User: A leucine in a target loop stands out at this site, pairing its backbone directly with the binder's. The target is a bacterial phospholipid/glycerol acyltransferase domain-containing protein, and the binder is a nanobody, both numbered sequentially.

Target: MRTNYTRREEGEYNLFRTLFQKFVCTGLYATYCKTVFDLKIEGYREELKDKKFIVAGNHISAIDPFLVPHAIKKPVAFMAKKELFEGFWSRLYMDFLGAFAVDRDKLGVSTIKTALTIKNTNWTLGFFPQGTRQQKEEFSNITRGFATLAKATKCDILPVAIIGADEKSRHPFKSKIILKIGKLIPYSNNIDEMVDQWGDAISKLTGTKYTPRNKE

Starting nanobody: QVQLQESGGGLVQAGGSLRLSCAASERTDDIVQIGWFRQGPGKEREFAAAISLYIDDTYYADSVKGRFTISRDNDKNTVYLQMNSLKPDDTAVYYCAAAPYLYLNGLPRPERYSYWGQGTQVTVSS

Computed backbone of the complex, before any changes:
């Protein structure tokens, strides 16, 4: 049994895992959401096919990680909390999806090296900067991990806004789920600036209010 | 186990300069940040400067900003602290420290560092 999910090798992001994720995300989840929630993807651009970026979405539901790869048409290795790798079934599930473990308030060498490894594959790094699922008219407390990794990997940030997916408020056959793909945020040496640019992008796409981390 | 060795300390007149070195004796595969802390006579150990490996971010305490520069040698496991415009208040034992994690909140603090050097004395005379 694998016991360290903070380090993954390049060969783990092979054709089988790519096809498995595509089947789960597009074949199952996106198909279900298209039928039941009239799923719409807005803002996709063909130039994204050939670009390296970290995709960073707001997190409002358990299905968010499965909708994002479908929306951007790329396999995504999500950075997941270490706690999600502690149970046998959740560990097996996360392993098959290509997720890797991250601590919510610190980054270790293994996590940074795994991010650099994934950059050399056809997979995309994925992150939910809010750290927890939030469905509110305003948000704050954005973690710096995605921006720190964007700088370390020299990857731009692709914001993806997820709207209408909250489990408590969505109703089958009545509610609409929308994923809006924003403008690429260029990586820079200023981590806090990248965090605020992501927050502003999500705020614009969702209509929610962002309170910058440095002003709390 | 990572071992850190400081060098470059000594006696210098106010306004002078010193360059401290911190060499790691083994591979640094489990180190993401190296920093310098200092402890003056009768004072608590305080943060001076740090550099994050892999992302090349540098951090400075307000008391040394503009006077101290932290850097690293890409070909060696060595981090340098260039100290310019030294003041008598800079007199302290300077410790090199290494952290296995880059913490995503707050400034570097001693509790977050797992490996420490023996320290090197810097004395600034008036």
């Amino acid at each position: 049994m694998r016991t360290n999910y903070t380090r993954r090798e390049e060969g783990e992001y092979n054709l089988f895992r790519t096809l498995f994720q595509k089947f789960v995300c597009t074949g199952l989840y996106a198909t279900y959401c298209k039928t039941v929630f009239d799923l719409k993807i807005e803002g996709y651009r063909e130039e994204l096919k050939d670009k390296k970026f970290i995709v960073a979405g707001n997190h409002i539901s358990a299905i968010d990680p499965f909708l994002v790869p479908h929306a951007i048409k790329k396999p995504v290795a999500f950075m997941a909390k270490k706690e999600l790798f502690e149970g046998f079934w959740s560990r097996l599930y996360m392993d098959f999806l290509g997720a890797f473990a991250v601590d919510r308030d610190k980054l270790g060498v293994s996590t940074i090296k795994t991010a650099l490894t994934i950059k050399n594959t056809n997979w995309t790094l994925g992150f939910f900067p809010q750290g927890t699922r939030q469905q509110k008219e305003e948000f704050s407390n954005i973690t710096r991990g995605f921006a720190t990794l964007a700088k370390a990997t020299k990857c731009d940030i692709l914001p993806v806004a997820i709207i209408g997916a909250d489990e408590k408020s969505r109703h089958p056959f009545k509610s609409k789920i929308i994923l809006k793909i924003g403008k690429l945020i260029p990586y820079s040496n200023n981590i806090d600036e990248m965090v605020d640019q992501w927050g502003d992008a999500i705020s614009k796409l969702t209509g929610t209010k962002y309170t910058p981390r440095n002003k709390e | 186990q990572v071992q850190l060795q400081e060098s470059g300390g000594g006696l210098v007149q106010a306004g002078g300069s010193l360059r401290l070195s911190c060499a790691a004796s083994e591979r640094t595969d489990d180190i993401v940040q190296i920093g310098w802390f200092r402890q003056g006579p009768g004072k608590e150990r305080e943060f001076a400067a740090a550099i994050s490996l892999y992302i090349d971010d540098t951090y400075y305490a307000d008391s040394v900003k503009g006077r101290f520069t932290i850097s690293r040698d890409n070909d060696k496991n060595t981090v340098y602290l260039q100290m310019n415009s030294l003041k008598p208040d800079d007199t302290a034992v300077y410790y090199c420290a290494a952290a296995p994690y880059l913490y995503l909140n707050g400034l570097p603090r001693p509790e977050r560092y797992s490996y420490w050097g023996q320290g090197t004395q810097v004395t600034v005379s008036s």

How do they meet?

Advisor: All structures and binding changes here are computed, not measured. The binder's CDR3 follows the target loop from Asp105 to Gly108, including that leucine, Leu107. CDR1 and CDR2 meet the helices carrying target Val109, Ile112, Lys113, Thr148 and Lys151. Each trial changes the binder and is compared with the working design, the best so far.

User: Should we expect p.Tyr103Gly, p.Leu104Val and p.Asn105Leu in CDR3 to improve the binder?

Advisor: No, expect a large decline. Binder Tyr103 rests against target Lys106, while Leu104 lies along the loop and bonds to the backbone of target Asp105. The variant has no reliable placement, perhaps because smaller side chains leave this stretch unsupported.

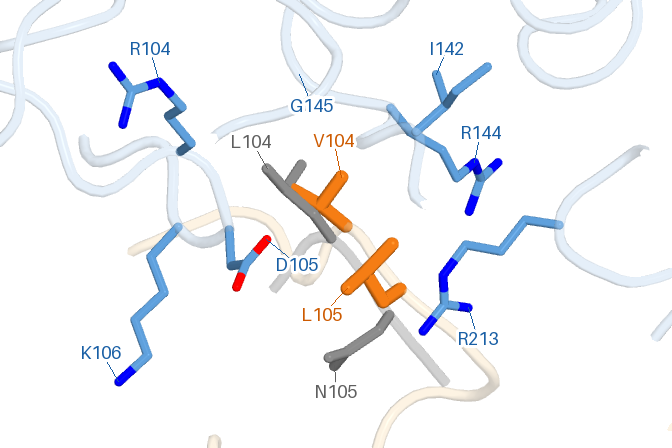
p.Leu104Val and p.Asn105Leu near target Asp105, Lys106 and Arg213, with old side chains gray, new ones orange and target residues blue. The close-ups each come from a single predicted structure, whose polar contacts are dashed; the text follows the consensus of the predictions, so the two can differ.

User: Can p.Tyr101Met with p.Asn105Gln be regarded as beneficial?

Advisor: No, the pair is predicted to be inconsequential. Met101 keeps the tyrosine's contacts with target Lys106 and Gly108 and adds Leu107. The longer Gln105 reaches target Arg144 and hydrogen-bonds to Arg213, which asparagine only grazes. These extra contacts bring no evident gain.

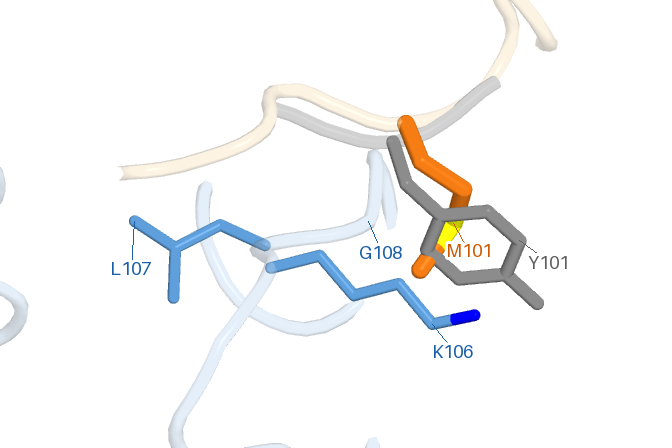
p.Tyr101Met beside target Lys106, Leu107 and Gly108.

User: Do p.Ile55Phe and p.Tyr101Pro weaken or strengthen the grip?

Advisor: They greatly weaken the predicted grip. Ile55 in CDR2 nestles against target Thr148, Lys151 and Ala152, but the variant's position is uncertain. A bulky ring may fit poorly there, or proline may distort CDR3.

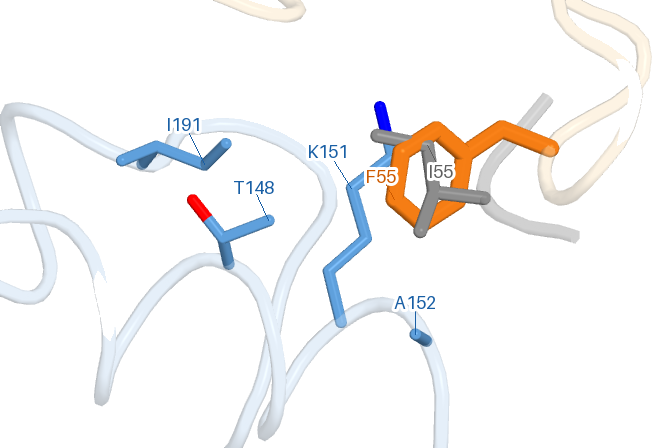
p.Ile55Phe near target Thr148, Lys151 and Ala152.

User: Should p.Val32Ala, p.Tyr101Gln and p.Leu104Asp improve things?

Advisor: No, expect a decline. Val32 in CDR1 touches target Val109, and all three substitutions remove nonpolar surface. Aspartate might also repel target Asp105, though there is no dependable model of the complex to confirm it.

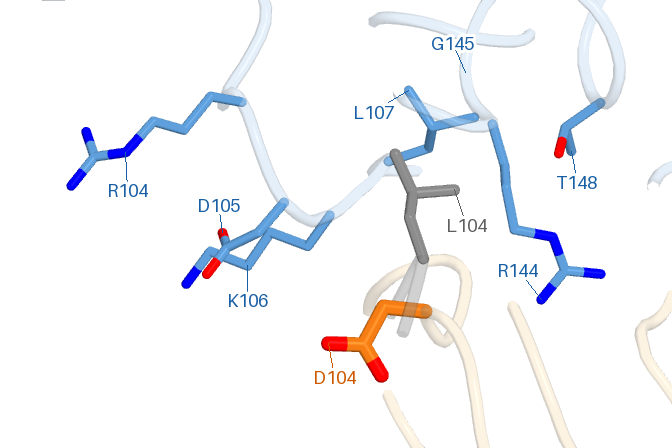
p.Leu104Asp, laid onto the earlier design's pose, near target Asp105, Leu107 and Gly145.

User: Are p.Tyr54Thr, p.Pro100Val and p.Asn105Val beneficial together?

Advisor: No, they are predicted to be strongly detrimental, with no trustworthy binding pose. Binder Tyr54 covers target Val109 and Ile112, whereas the other two positions make only glancing contact. Losing that aromatic cover is a plausible cause, but it is not isolated.

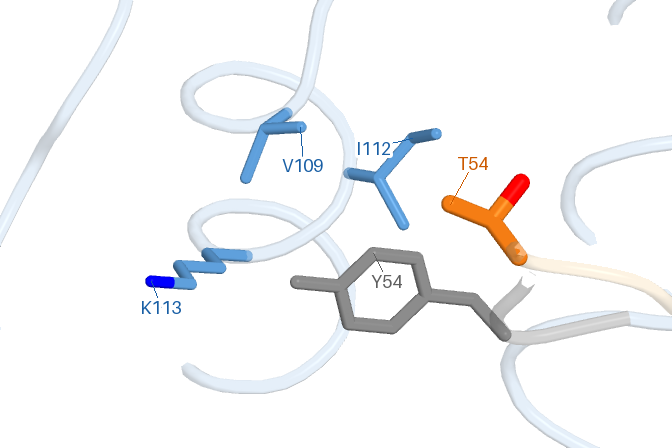
p.Tyr54Thr beside target Val109, Ile112 and Lys113.

User: Which way do p.Asp29Val and p.Tyr101Ile move the grip?

Advisor: They are predicted to weaken it. Valine cannot reproduce binder Asp29's salt bridge with target Lys113, and isoleucine lacks tyrosine's flat face for the loop. Either could matter, and the new contacts cannot be reliably assigned.

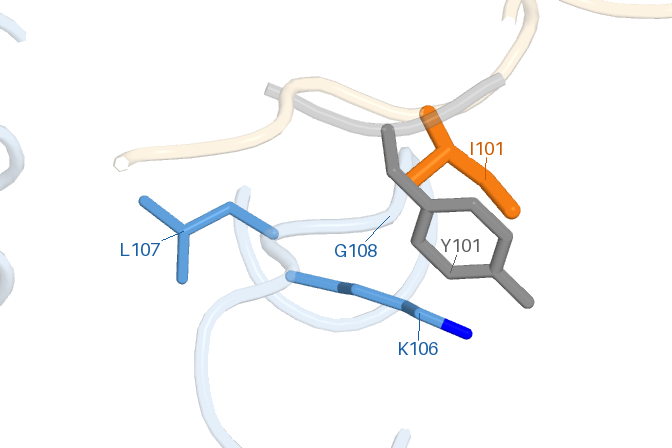
p.Tyr101Ile near target Lys106, Leu107 and Gly108.

User: If we introduce p.Pro100Arg and p.Asn105Glu, should the binder improve?

Advisor: Yes, improvement is expected. Arg100, like proline, only skims the target. Glu105 lies against target Arg144 and forms a salt bridge with Arg213. Neutral glutamine reaches the same arginines without a gain, so charge probably helps, although the partner substitutions differ. Both changes enter the working design.

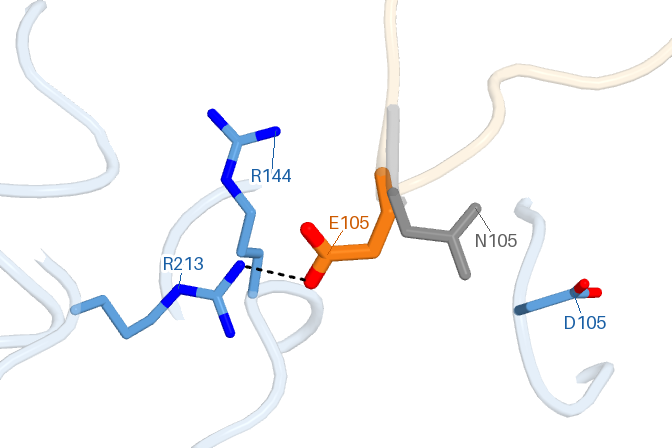
p.Asn105Glu with target Asp105, Arg144 and Arg213.

User: Is p.Tyr101Thr with p.Leu102Tyr beneficial?

Advisor: No, the prediction is detrimental. Binder position 102 keeps its backbone hydrogen bond to target Leu107, but short Thr101 only brushes the loop that tyrosine leans on. That lost coverage may explain the decline.

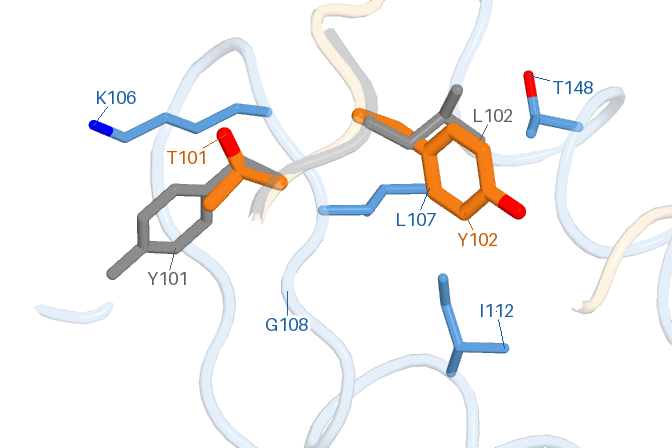
p.Leu102Tyr and p.Tyr101Thr near target Lys106, Leu107, Gly108 and Thr148.

User: Do p.Tyr101Gln and p.Leu102Val strengthen or weaken the grip?

Advisor: They weaken it in the prediction. Gln101 hydrogen-bonds to target Lys106 but loses Gly108, and Val102 keeps the backbone bond. Binder Ile55 also shifts from target Ala152 toward Thr148. An exposed hydrogen bond may be a poor exchange for broad packing.

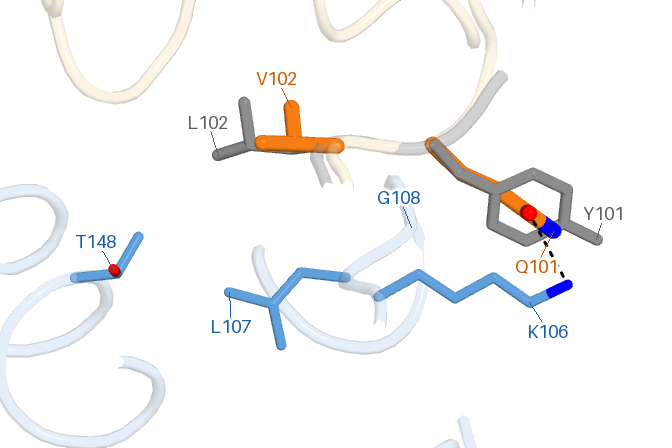
p.Tyr101Gln and p.Leu102Val beside target Lys106, Leu107 and Gly108.

User: Should we expect improvement from p.Asp30Tyr and p.Leu102Phe?

Advisor: No, expect no meaningful change. Position 30 in CDR1 grazes target Val109 either way. Phe102 keeps the backbone bond and reaches target Thr148, while binder Ile55 loses Ala152, possibly offsetting that gain.

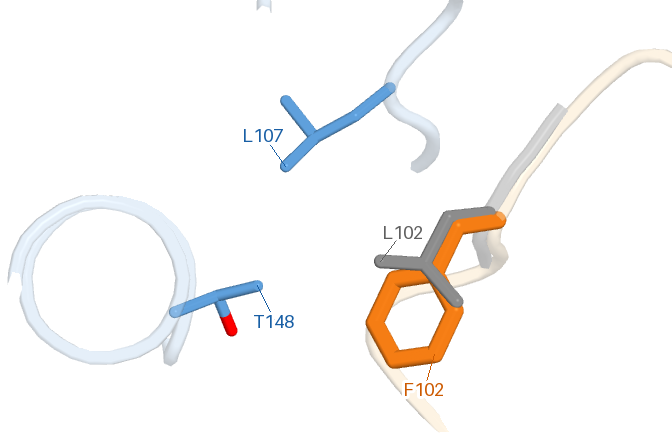
p.Leu102Phe with target Leu107 and Thr148.

User: Can p.Asp30Phe, p.Leu102Glu and p.Leu104Arg be considered beneficial?

Advisor: No, they are predicted to be severely detrimental, and the binder has no convincing placement. Two charges replace the leucines that pair with the target loop's backbone. Binder Leu104 fits against target Leu107, Gly145 and Thr148, where a partly buried arginine would probably be costly.

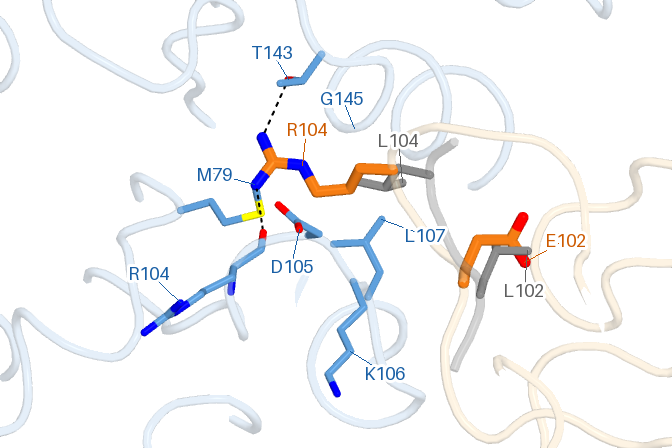
p.Leu104Arg and p.Leu102Glu near target Asp105, Lys106, Leu107 and Gly145.

User: What do p.Tyr101Phe and p.Tyr103Ile do to the grip?

Advisor: They are expected to weaken it. Phe101 preserves tyrosine's contacts, but Ile103 lets go of target Lys106. Binder Leu104 also loses its backbone bond to target Asp105 and its contact with Gly145, and Glu105 leaves target Arg144. The ring at 103 may therefore steady its neighbours.

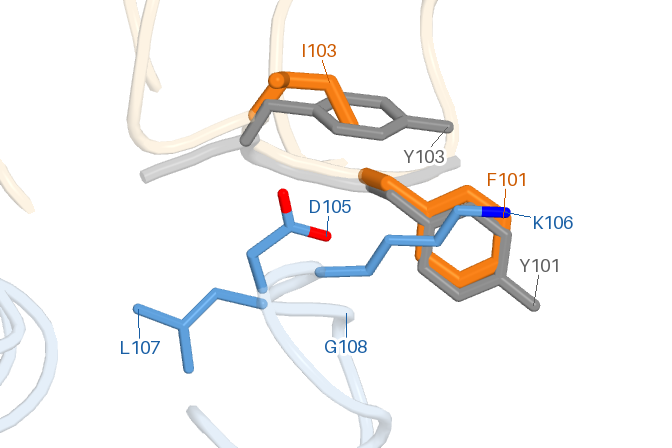
p.Tyr101Phe and p.Tyr103Ile beside target Asp105, Lys106 and Gly108.

User: Should p.Val32Ile, p.Tyr101Trp and p.Leu102Phe improve the binder?

Advisor: Yes, expect improvement. Ile32 adds target Ile112 to valine's contacts with Gly108 and Val109. Trp101 spans target Lys106 through Gly108, now including Leu107, and Phe102 reaches Thr148. Binder Ile55 trades target Ala152 for Ile112 and Thr148. Fuller nonpolar coverage seems to help, though no single substitution can take the credit. All three join the working design.

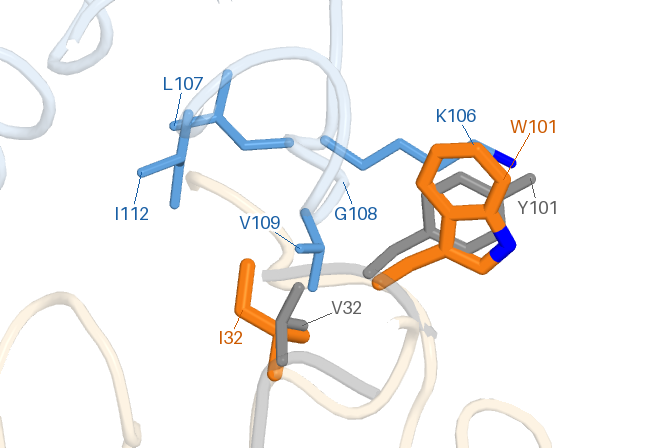
p.Val32Ile and p.Tyr101Trp along target Lys106 to Val109 and Ile112.

User: Are p.Asp57Ile and p.Tyr103Phe beneficial?

Advisor: No, the pair is predicted to be highly detrimental. In CDR2, Ile57 touches target Lys151 and Ile191 but gives up aspartate's salt bridge to that lysine. Phe103 keeps target Lys106 and adds Asp105, while binder Trp101 slips off Gly108. The lost charge pair is the likeliest cause, though the missing tyrosine hydroxyl may contribute.

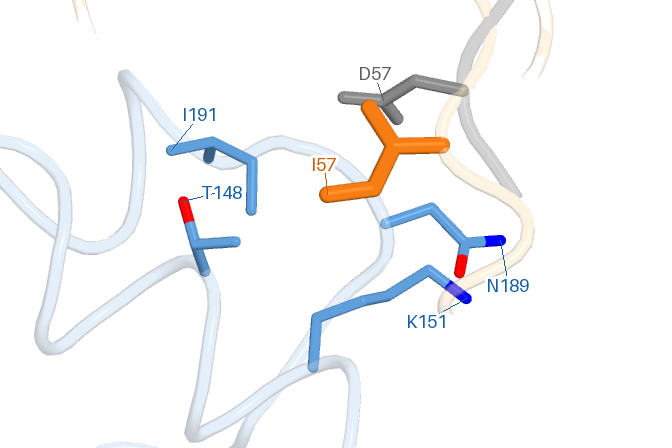
p.Asp57Ile near target Lys151 and Ile191.

User: Do p.Ile55Phe and p.Phe102Gln tighten or loosen the grip?

Advisor: They loosen the modelled grip. Phe55 keeps isoleucine's contacts and adds target Ala152, while Gln102 retains the backbone bond but loses target Thr148. That loss may matter, although both trials with Phe55 decline, so its bulk is also suspect.

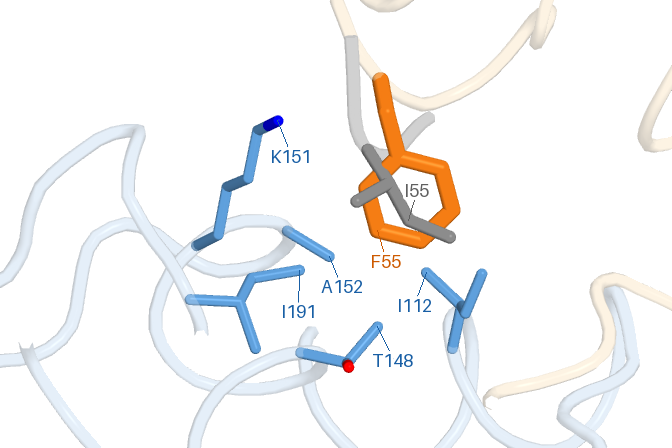
p.Ile55Phe with target Ile112, Thr148, Lys151 and Ala152.

User: Should we expect p.Asp30Tyr with p.Leu107Gly to improve the binder?

Advisor: Yes, improvement is expected, although the contacts do not explain it. Tyr30 still only skims target Val109, and the binder's own position 107, in CDR3, has no lasting target contact before or after. Both substitutions pass into the working design.

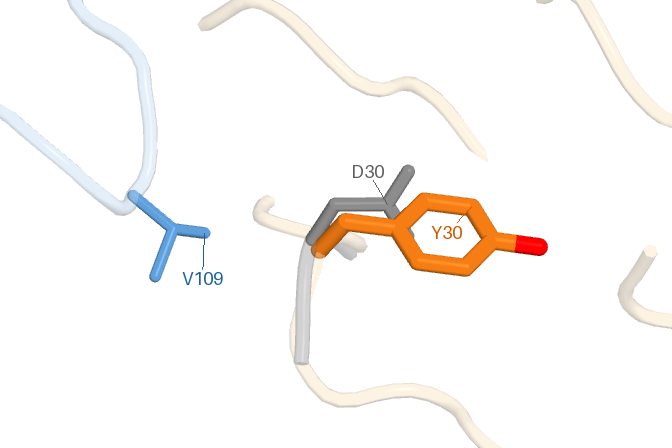
p.Asp30Tyr near target Val109.

User: Can p.Trp101Glu with p.Tyr103Arg be regarded as beneficial?

Advisor: No, it is predicted to be detrimental. Glu101 gains a salt bridge to target Lys106 but loses Leu107 and Gly108. Arg103 still touches that lysine, now bringing a like charge close. Lost coverage and repulsion probably outweigh the new bridge.

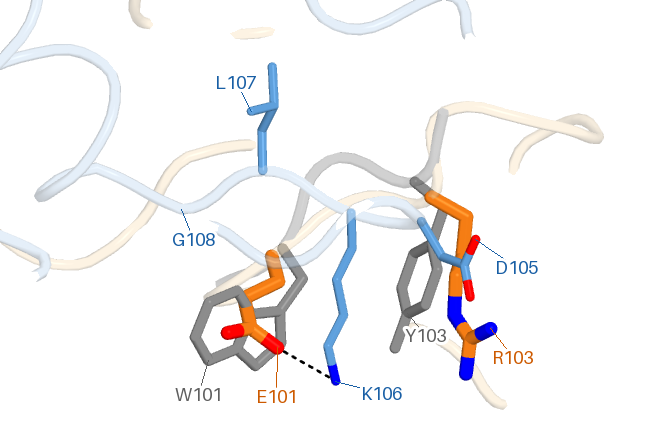
p.Trp101Glu and p.Tyr103Arg beside target Lys106, Leu107 and Gly108.

User: Which design is best overall?

Advisor: The working design carrying p.Asp30Tyr, p.Val32Ile, p.Pro100Arg, p.Tyr101Trp, p.Leu102Phe, p.Asn105Glu and p.Leu107Gly. It is predicted to be far better than the start, with moderate confidence in its interface.

Final nanobody: QVQLQESGGGLVQAGGSLRLSCAASERTDYIIQIGWFRQGPGKEREFAAAISLYIDDTYYADSVKGRFTISRDNDKNTVYLQMNSLKPDDTAVYYCAAARWFYLEGGPRPERYSYWGQGTQVTVSS

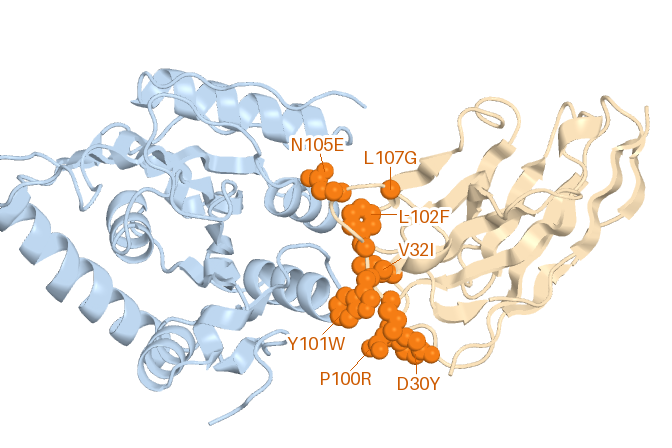
The whole final complex, with the target pale blue, the binder pale orange and side chains that differ from the start as orange spheres.

User: What does this target want from a binder?

Advisor: The predictions favor a CDR3 that pairs with the target loop's backbone, through binder Phe102 to target Leu107 and binder Leu104 to target Asp105. Large side chains cover that loop, with tryptophan at 101 and tyrosine at 103. Binder Ile32, Tyr54 and Ile55 supply nonpolar cover for the helices around target Val109, Ile112 and Thr148. Acids suit the basic edges, where binder Asp57 meets target Lys151 and binder Glu105 meets target Arg213.

Because substitutions always come in groups, the cautions for individual positions are inferences. The predictions argue against small or charged residues at binder positions 101 to 104, shrinking Tyr54, enlarging Ile55 and removing the charge of Asp57.